Nanobody substitutions against a PepSY domain-containing protein

Target, a PepSY domain-containing protein from Pseudomonadota (possibly one domain of it): MKMKYTVITAAAAALIATAGLSAPALATGKMTCDAGPQASWKARAELEAALVTLGWTVKKSKVDGGCYEVYGTTPEGEQVEAYFHPVTLEKLLVSRRGKVLFRKQ

Starting nanobody: EVQLVESGGGLVQPGGSLRLSCAASGFTLSDYLASWVRQAPGKGLEWIGRIEYDGKIRYNPSLKSLVTISRDNSKNTLYLQMNSLRAEDTATYYCARIRPEDIAMLYWGQGTTVTVSS

Backbone model:
């Protein structure tokens, strides 16, 4: 039986400055990320599947400013734009109509 | 090895009912959030609901009247009861586990296909 979802074969390409600062959250509800080489990024589809497993509705996602950006509805019913780190899939910023609902400290 | 195996899918008439099972092995199901998710052909993923560590259940509000989730810890198995099925419920149904604090712990089963057709 074949797992539909193979979680990881991340071979870390050792090319990179790990001294990266997280990009600050902008007042406009957008972010930039300094996430290093794309070889170390998790698949964007993996992020979408994880969010749906948590109860999100995902309308679309894209790369924006070096982060993964998701448009969708949270498990609590809020329609949001949310930013995730592409290496760790950590939630960084969630906003609704420019109002920040969550910001990672 | 971690495994999640869904079963119980098949062809069903509109208005019918099905019970899906998801047998977990290699880990204790109640140590994770466990969810049912579905994907209709050509469509995106849709969350059905989840059972939390303590057994509390949350449902997608749009499906709440049609589905019931339960877990039998002694069999390490998650269930989805579906009633009053319609053609739009045709989909592959997956169970999944996740921890909210570490979404890399996501695992999905292979899915079981439900076809609702007259």
């Amino acid at each position: 039986m074949k797992m539909k979802y193979t979680v990881i074969t991340a071979a870390a390409a050792a090319l990179i400055a790990t001294a990266g600062l997280s990009a600050p959250a902008l007042a406009t509800g957008k972010m930039t990320c300094d996430a290093g080489p794309q070889a170390s990024w998790k698949a964007r589809a993996e992020l979408e599947a994880a969010l749906v497993t948590l109860g999100w509705t995902v309308k679309k996602s894209k790369v924006d400013g070096g982060c993964y950006e998701v448009y969708g509805t949270t498990p609590e019913g809020e329609q949001v734009e949310a930013y995730f780190h592409p290496v760790t899939l950590e939630k960084l910023l969630v906003s609704r109509r420019g109002k920040v609902l969550f910001r990672k400290q | 090895e971690v495994q999640l195996v869904e079963s119980g899918g098949g062809l069903v008439q509109p208005g019918g009912s099905l019970r899906l099972s998801c047998a977990a092995s290699g880990f204790t199901l109640s140590d994770y959030l466990a969810s049912w998710v579905r994907q209709a052909p050509g469509k995106g993923l849709e969350w059905i609901g989840r059972i939390e560590y303590d057994g509390k259940i949350r449902y997608n509000p749009s499906l709440k009247s049609l589905v019931t989730i339960s877990r039998d810890n002694s069999k390490n198995t998650l269930y989805l009861q579906m009633n009053s099925l319609r053609a739009e419920d045709t989909a592959t149904y997956y169970c999944a586990r996740i921890r909210p604090e570490d979404i890399a712990m996501l695992y999905w089963g292979q899915g079981t296909t439900v076809t609702v057709s007259s």

The site centered on a target helix carrying A49, A50, V52, T53 and L54. The binder's framework residues V37, L45 and W47 gathered around target V52, while its CDR3 loop lay along the helix and reached target L89. Binder S35 and R50 hydrogen-bonded to the backbone of target T53 and L54, respectively. Numbering is sequential along each chain and follows no antibody scheme.

All structures and effects on binding described here came from computational prediction, and none from a laboratory test. Each round was built on and compared with the template, meaning the best design up to that point.

Round 1. D31S, in CDR1, had essentially no predicted effect on binding. Neither aspartate nor serine kept a steady contact with the target, so there was no clear interaction to gain or lose, although the binder's placement shifted. The starting design remained the template.

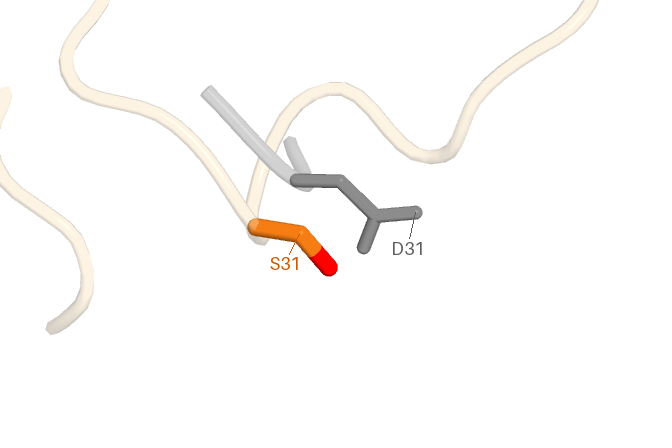
D31S, with no target residue near enough to draw; close-ups show the old side chain in gray, the new one in orange and target residues in blue. In every panel, a dashed line is a polar contact in that particular model; the description keeps to bonds found in a majority of the models.

Round 2. The binder bearing S35Q, in CDR1, was predicted to engage the target far less tightly than the template did. Serine had nestled against target T53 and hydrogen-bonded to its backbone. With glutamine, the binder could not be placed reliably, suggesting that the longer side chain did not fit despite being polar.

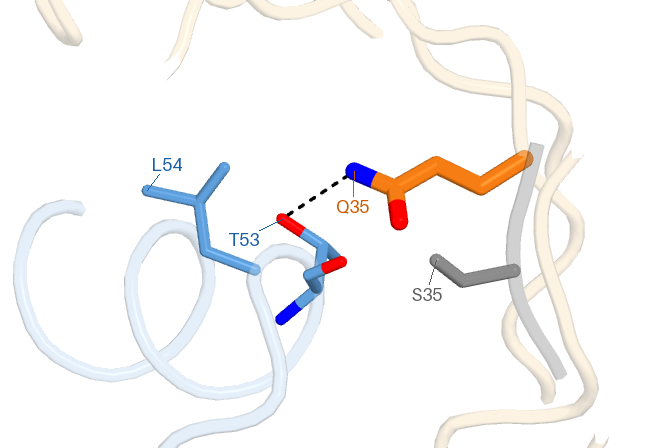
S35Q beside target T53 and L54.

Round 3. In the modelled complex, the S35L variant bound far less favorably than the template. No dependable arrangement of the two proteins emerged. Leucine adds bulk and lacks the hydroxyl that had bonded to target T53, and either difference could have mattered.

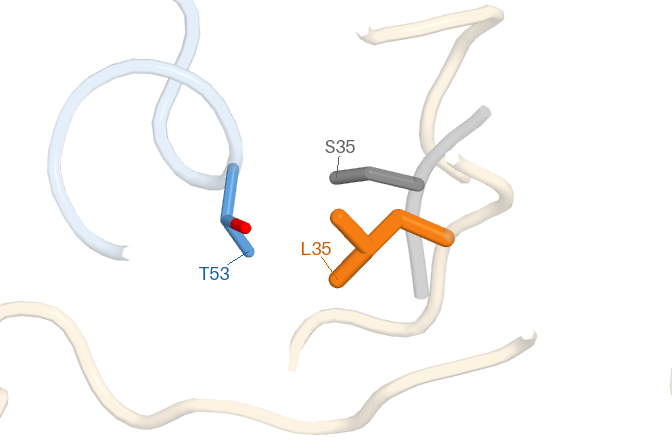
S35L beside target T53.

Round 4. S35R gave a far worse predicted binder. Its position on the target was uncertain, so no new contacts could be assigned. A long, charged arginine was probably hard to accommodate where serine had sat close against the target helix.

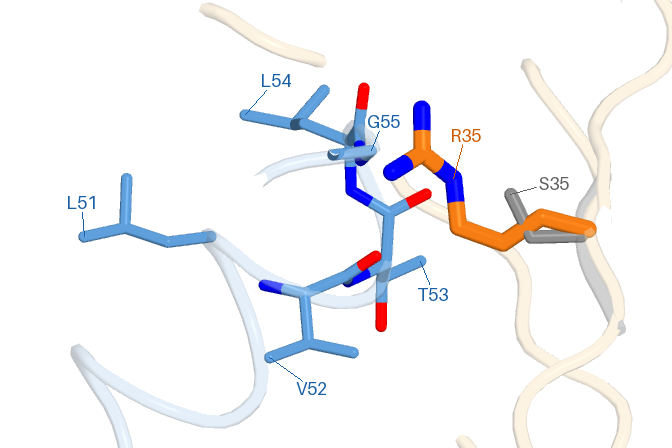
S35R laid onto the earlier design's pose, with target L51, V52, T53, L54 and G55.

Round 5. The variant with I98L and P100V, both in CDR3, was computed to bind less tightly than the template. Binder L98 still met target A50, T53 and L54, but V100 only grazed target L54, where proline had rested. Binder A96 also lost contact with target T53. Looser packing was a plausible cause, though neither substitution could be blamed alone.

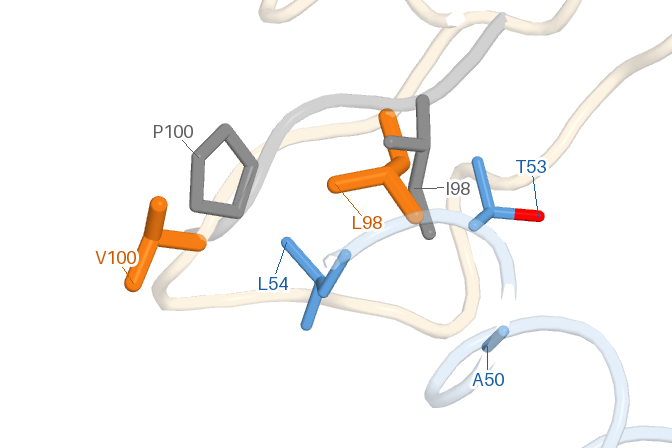
I98L and P100V with target A50, T53 and L54.

Round 6. The model estimated that S35T diminished binding. Threonine preserved both the packing against target T53 and the hydrogen bond to its backbone, but binder A96 no longer reached that residue. Even one extra methyl group seemed enough to disturb the neighboring fit.

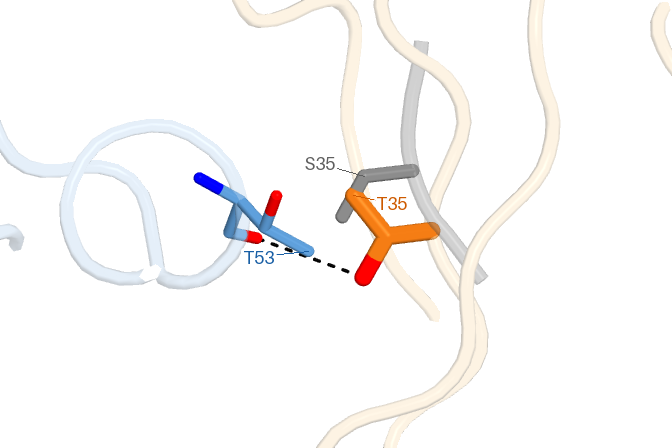
S35T beside target T53.

Round 7. I98F was predicted to be unfavorable. Isoleucine had spanned target A50, T53 and L54, whereas phenylalanine met only L54. The binder shifted, its V37 gaining contact with target T53 as its A96 lost it. The rigid ring apparently followed the helix surface less well than the branched chain had.

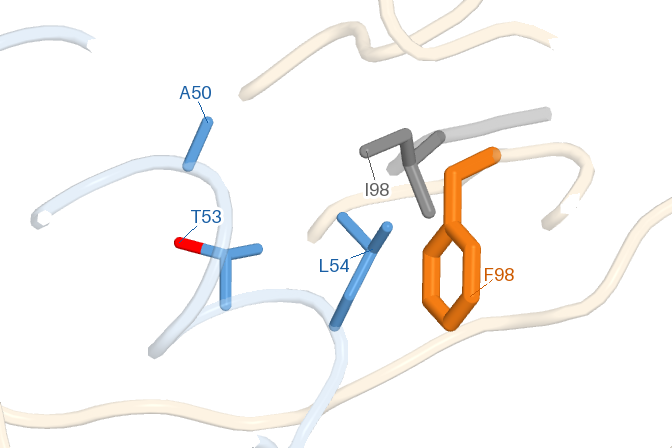
I98F with target A50, T53 and L54.

Round 8. The binder bearing I103L, in CDR3, was predicted to engage the target more tightly than the template did. Leucine kept isoleucine's contacts with target A50 and L89 and added target L54 and F84. Moving the branch point one carbon outward probably let a side chain of the same size settle further into this hydrophobic patch. The variant became the template.

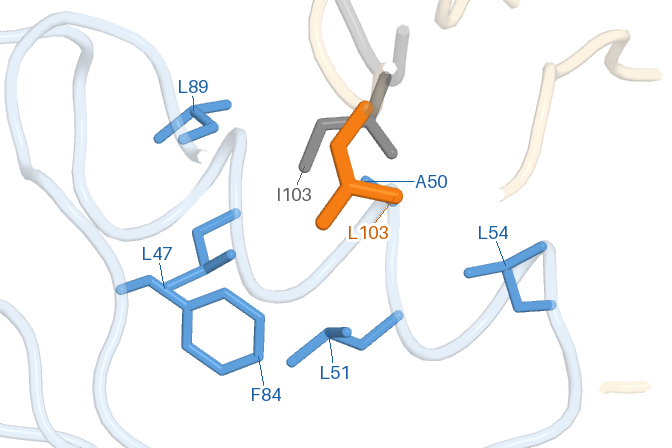
I103L among target L47, A50, L51, L54, F84 and L89.

Round 9. In the modelled complex, the variant with S35L and P100M bound far less favorably than the template. Binder S35 had hydrogen-bonded to target T53, while P100 by now only brushed target L54. The variant could not be positioned with confidence. S35L alone had done the same in round 3, so it was probably sufficient, and the effect of methionine remained unknown.

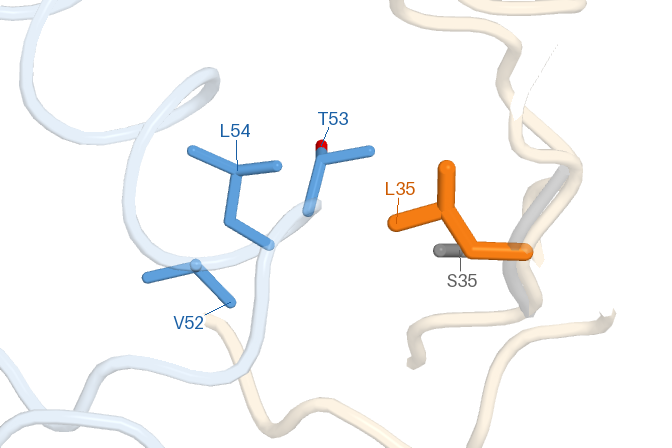
S35L laid onto the earlier design's pose, with target V52, T53 and L54.

Round 10. A34T, in CDR1, brought no appreciable change in predicted binding and was not kept. Although next to binder S35, this position made no lasting contact with the target as either alanine or threonine.

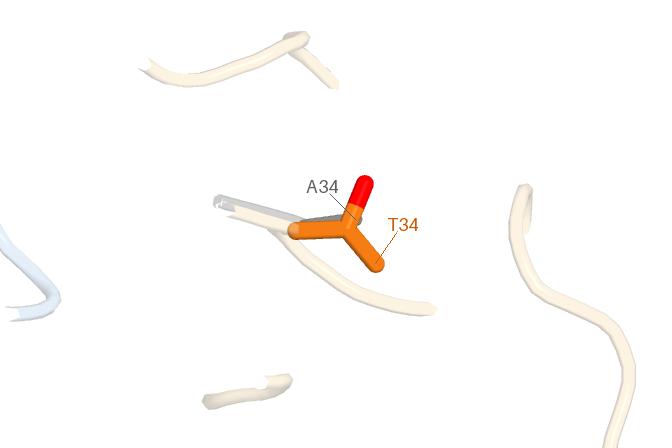
A34T, with no target residue close enough to show.

Round 11. The A104Y variant, altered in CDR3, was computed to bind less tightly than the template. Alanine had lightly touched target loop residues K42 and T88, and tyrosine packed against K42 alone. The ring may have suited this surface poorly, but the contacts did not clearly explain the decline.

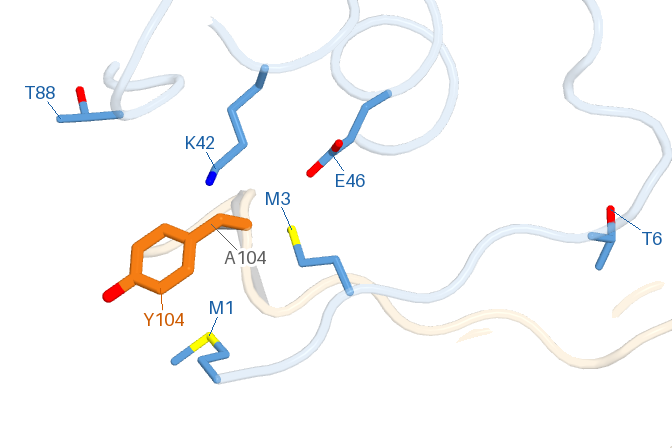
A104Y with nearby target residues including K42, E46 and T88.

Round 12. The model estimated that A104L boosted binding, and the substitution joined I103L in the template. Where alanine had scarcely reached target K42 and T88, leucine packed against both and against target L89. Lysine and threonine have nonpolar carbons alongside their polar groups, and leucine probably covered these well.

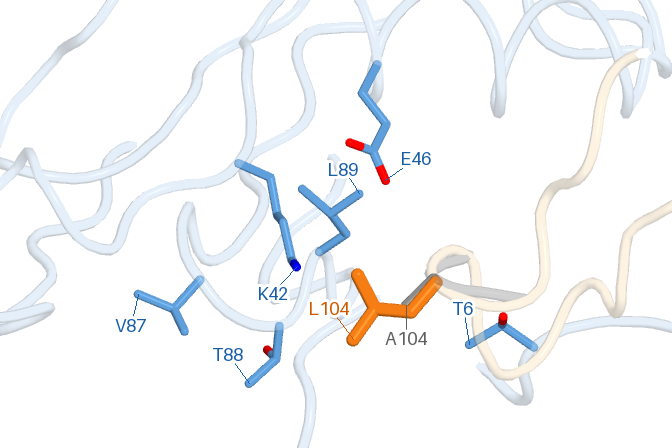
A104L with target K42, E46, V87, T88 and L89.

Round 13. R50Y in CDR2, together with L104Y, had little net predicted effect, and neither was kept. Binder position 50 exchanged its hydrogen bond to the backbone of target L54 for packing on that residue. Binder Y104 held target K42 but lost T88 and L89. Elsewhere, binder L33 and P100 gained packing on target L54, and binder A96 lost target T53. Gains around L54 may have offset the losses, but R50Y was never tested alone.

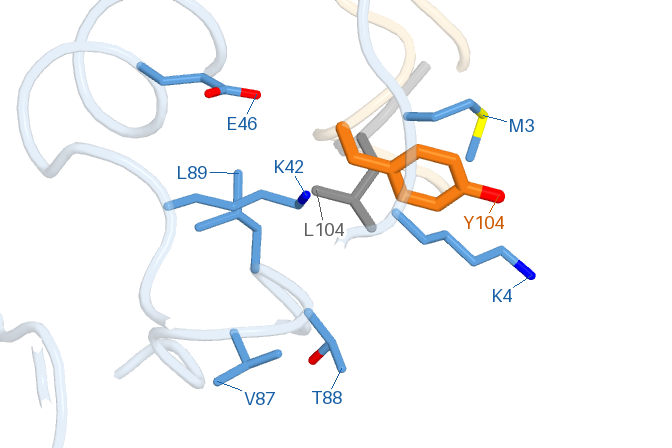
L104Y with target K42, E46, V87, T88 and L89.

Round 14. The binder bearing L104S was predicted to engage the target less tightly than the template did. Serine merely skimmed target K42 and T88 and missed L89. Binder L103 regained a contact with target L54 that had lapsed in the template, but this apparently did not make up for the lost hydrophobic packing.

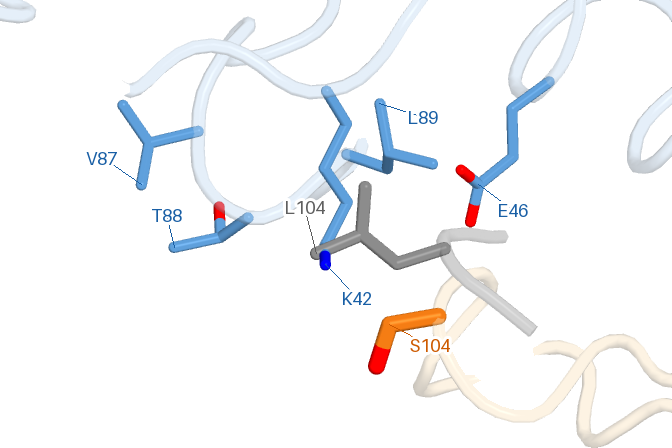
L104S with target K42, E46, V87, T88 and L89.

Round 15. In the modelled complex, the variant with S35F and the CDR2 substitution D54N bound far less favorably than the template. No trustworthy placement was found. Binder D54 had made no steady target contact, whereas S35 had bonded to target T53. The bulky phenylalanine was therefore the likelier cause, though the two were not separated.

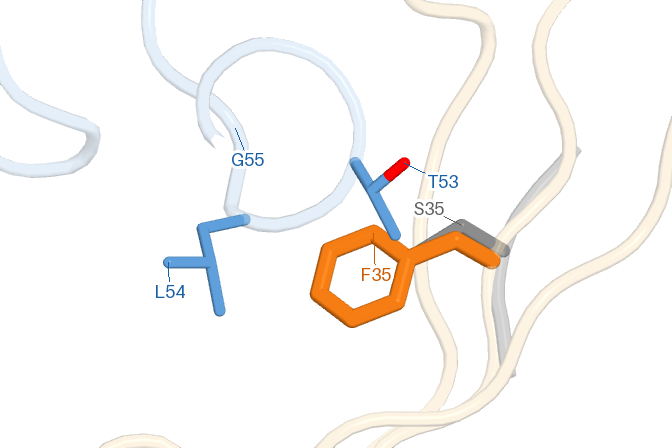
S35F with target T53, L54 and G55.

Round 16. P100Q left predicted binding about the same, and proline was retained. Both side chains made only marginal contact with target L54, which suggested that this position contributed little in that template.

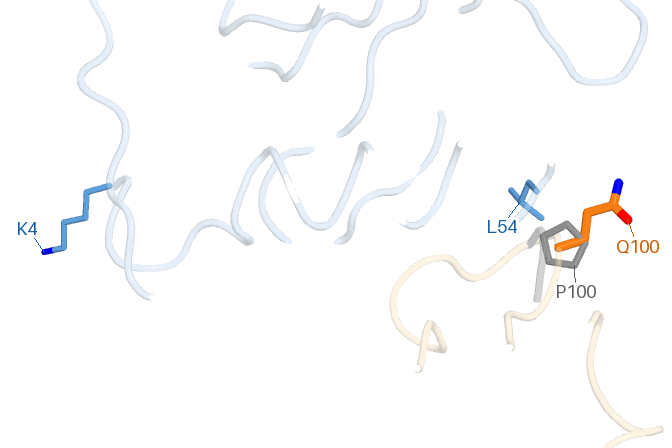
P100Q with target K4 and L54.

Round 17. The variant with E52D and Y53S, both in CDR2, was computed to bind more tightly than the template and replaced it. Neither position held a steady target contact before or after. However, binder R58 formed a salt bridge with target E76, and binder P100 settled against target L54. The smaller side chains may have helped indirectly by letting the binder seat differently, and neither could be credited alone.

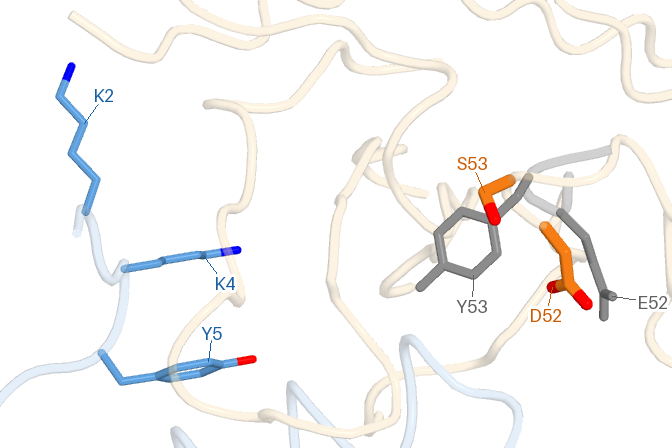
E52D and Y53S with target K2, K4 and Y5.

Round 18. The model estimated that K56T, in CDR2, did not appreciably change binding. Neither lysine nor threonine engaged the target consistently, and the template stood.

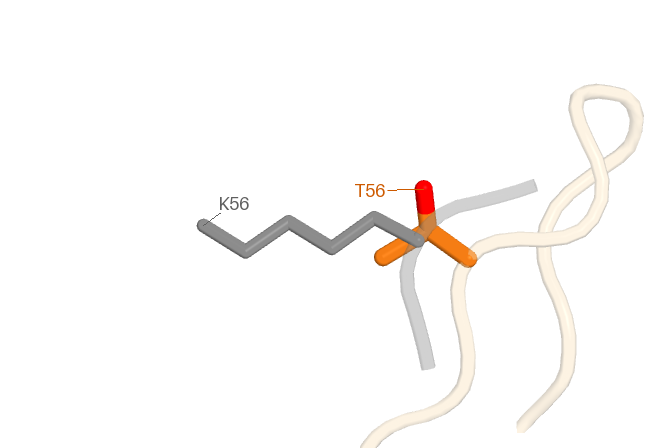
K56T, with no target residue near enough to appear.

Round 19. S35N was predicted to be strongly unfavorable. Asparagine still lay against target T53 but lost the hydrogen bond to its backbone, while binder W47 gained such a bond and packed there too. Binder V37 lost target V52, binder A96 lost target T53, and the salt bridge from binder R58 to target E76 disappeared. A modestly larger side chain thus seemed to unsettle much of the interface.

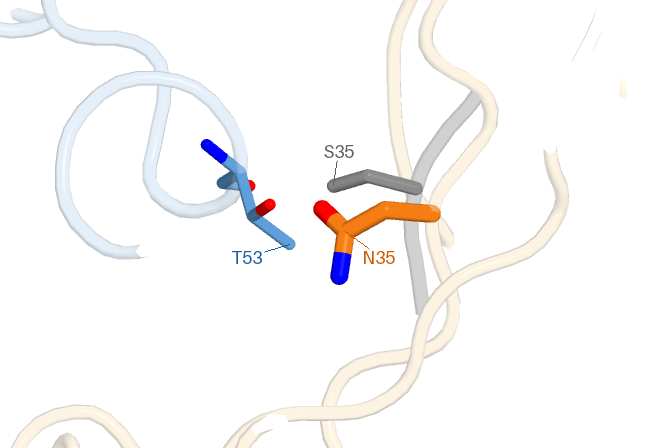
S35N beside target T53.

The best design overall was the template from round 17, carrying E52D, Y53S, I103L and A104L. Its predicted binding was far better than that of the start, and its interface was modelled with confidence.

Final nanobody: EVQLVESGGGLVQPGGSLRLSCAASGFTLSDYLASWVRQAPGKGLEWIGRIDSDGKIRYNPSLKSLVTISRDNSKNTLYLQMNSLRAEDTATYYCARIRPEDLLMLYWGQGTTVTVSS

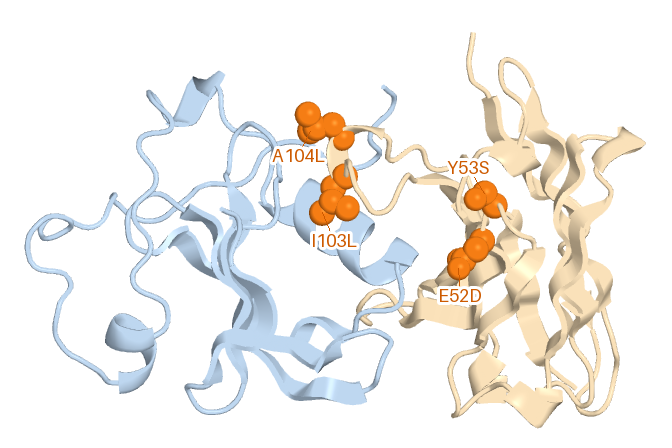
The whole final complex, with the target in pale blue, the binder in pale orange and the side chains that differ from the start as orange spheres.

The predictions favored a close fit around target T53, with serine at binder position 35. Threonine kept the backbone hydrogen bond and still fared worse, and every variant with a larger residue there fared far worse. Binder A96, I98 and L106 completed the packing on T53, and isoleucine was preferred to phenylalanine at 98. Binder V37, L45, W47 and W108 covered target A49, V52 and G55 but were never varied. Binder R50 supplied a second backbone hydrogen bond, though it was not shown to be essential.

Toward target F84, L89, T88 and K42, the predictions favored leucine at both binder positions 103 and 104. Shape appeared to matter as well as hydrophobicity, since leucine surpassed isoleucine at 103, and at 104 alanine and serine seemed too small while tyrosine on its own fell below alanine. In CDR2, the favored pair was binder D52 with S53, accompanied by the salt bridge from binder R58 to target E76. The single substitutions tried at binder positions 31, 34, 56 and 100 changed little. The clearest predicted liabilities were added bulk at 35, an aromatic ring at 98 and a small polar residue at 104.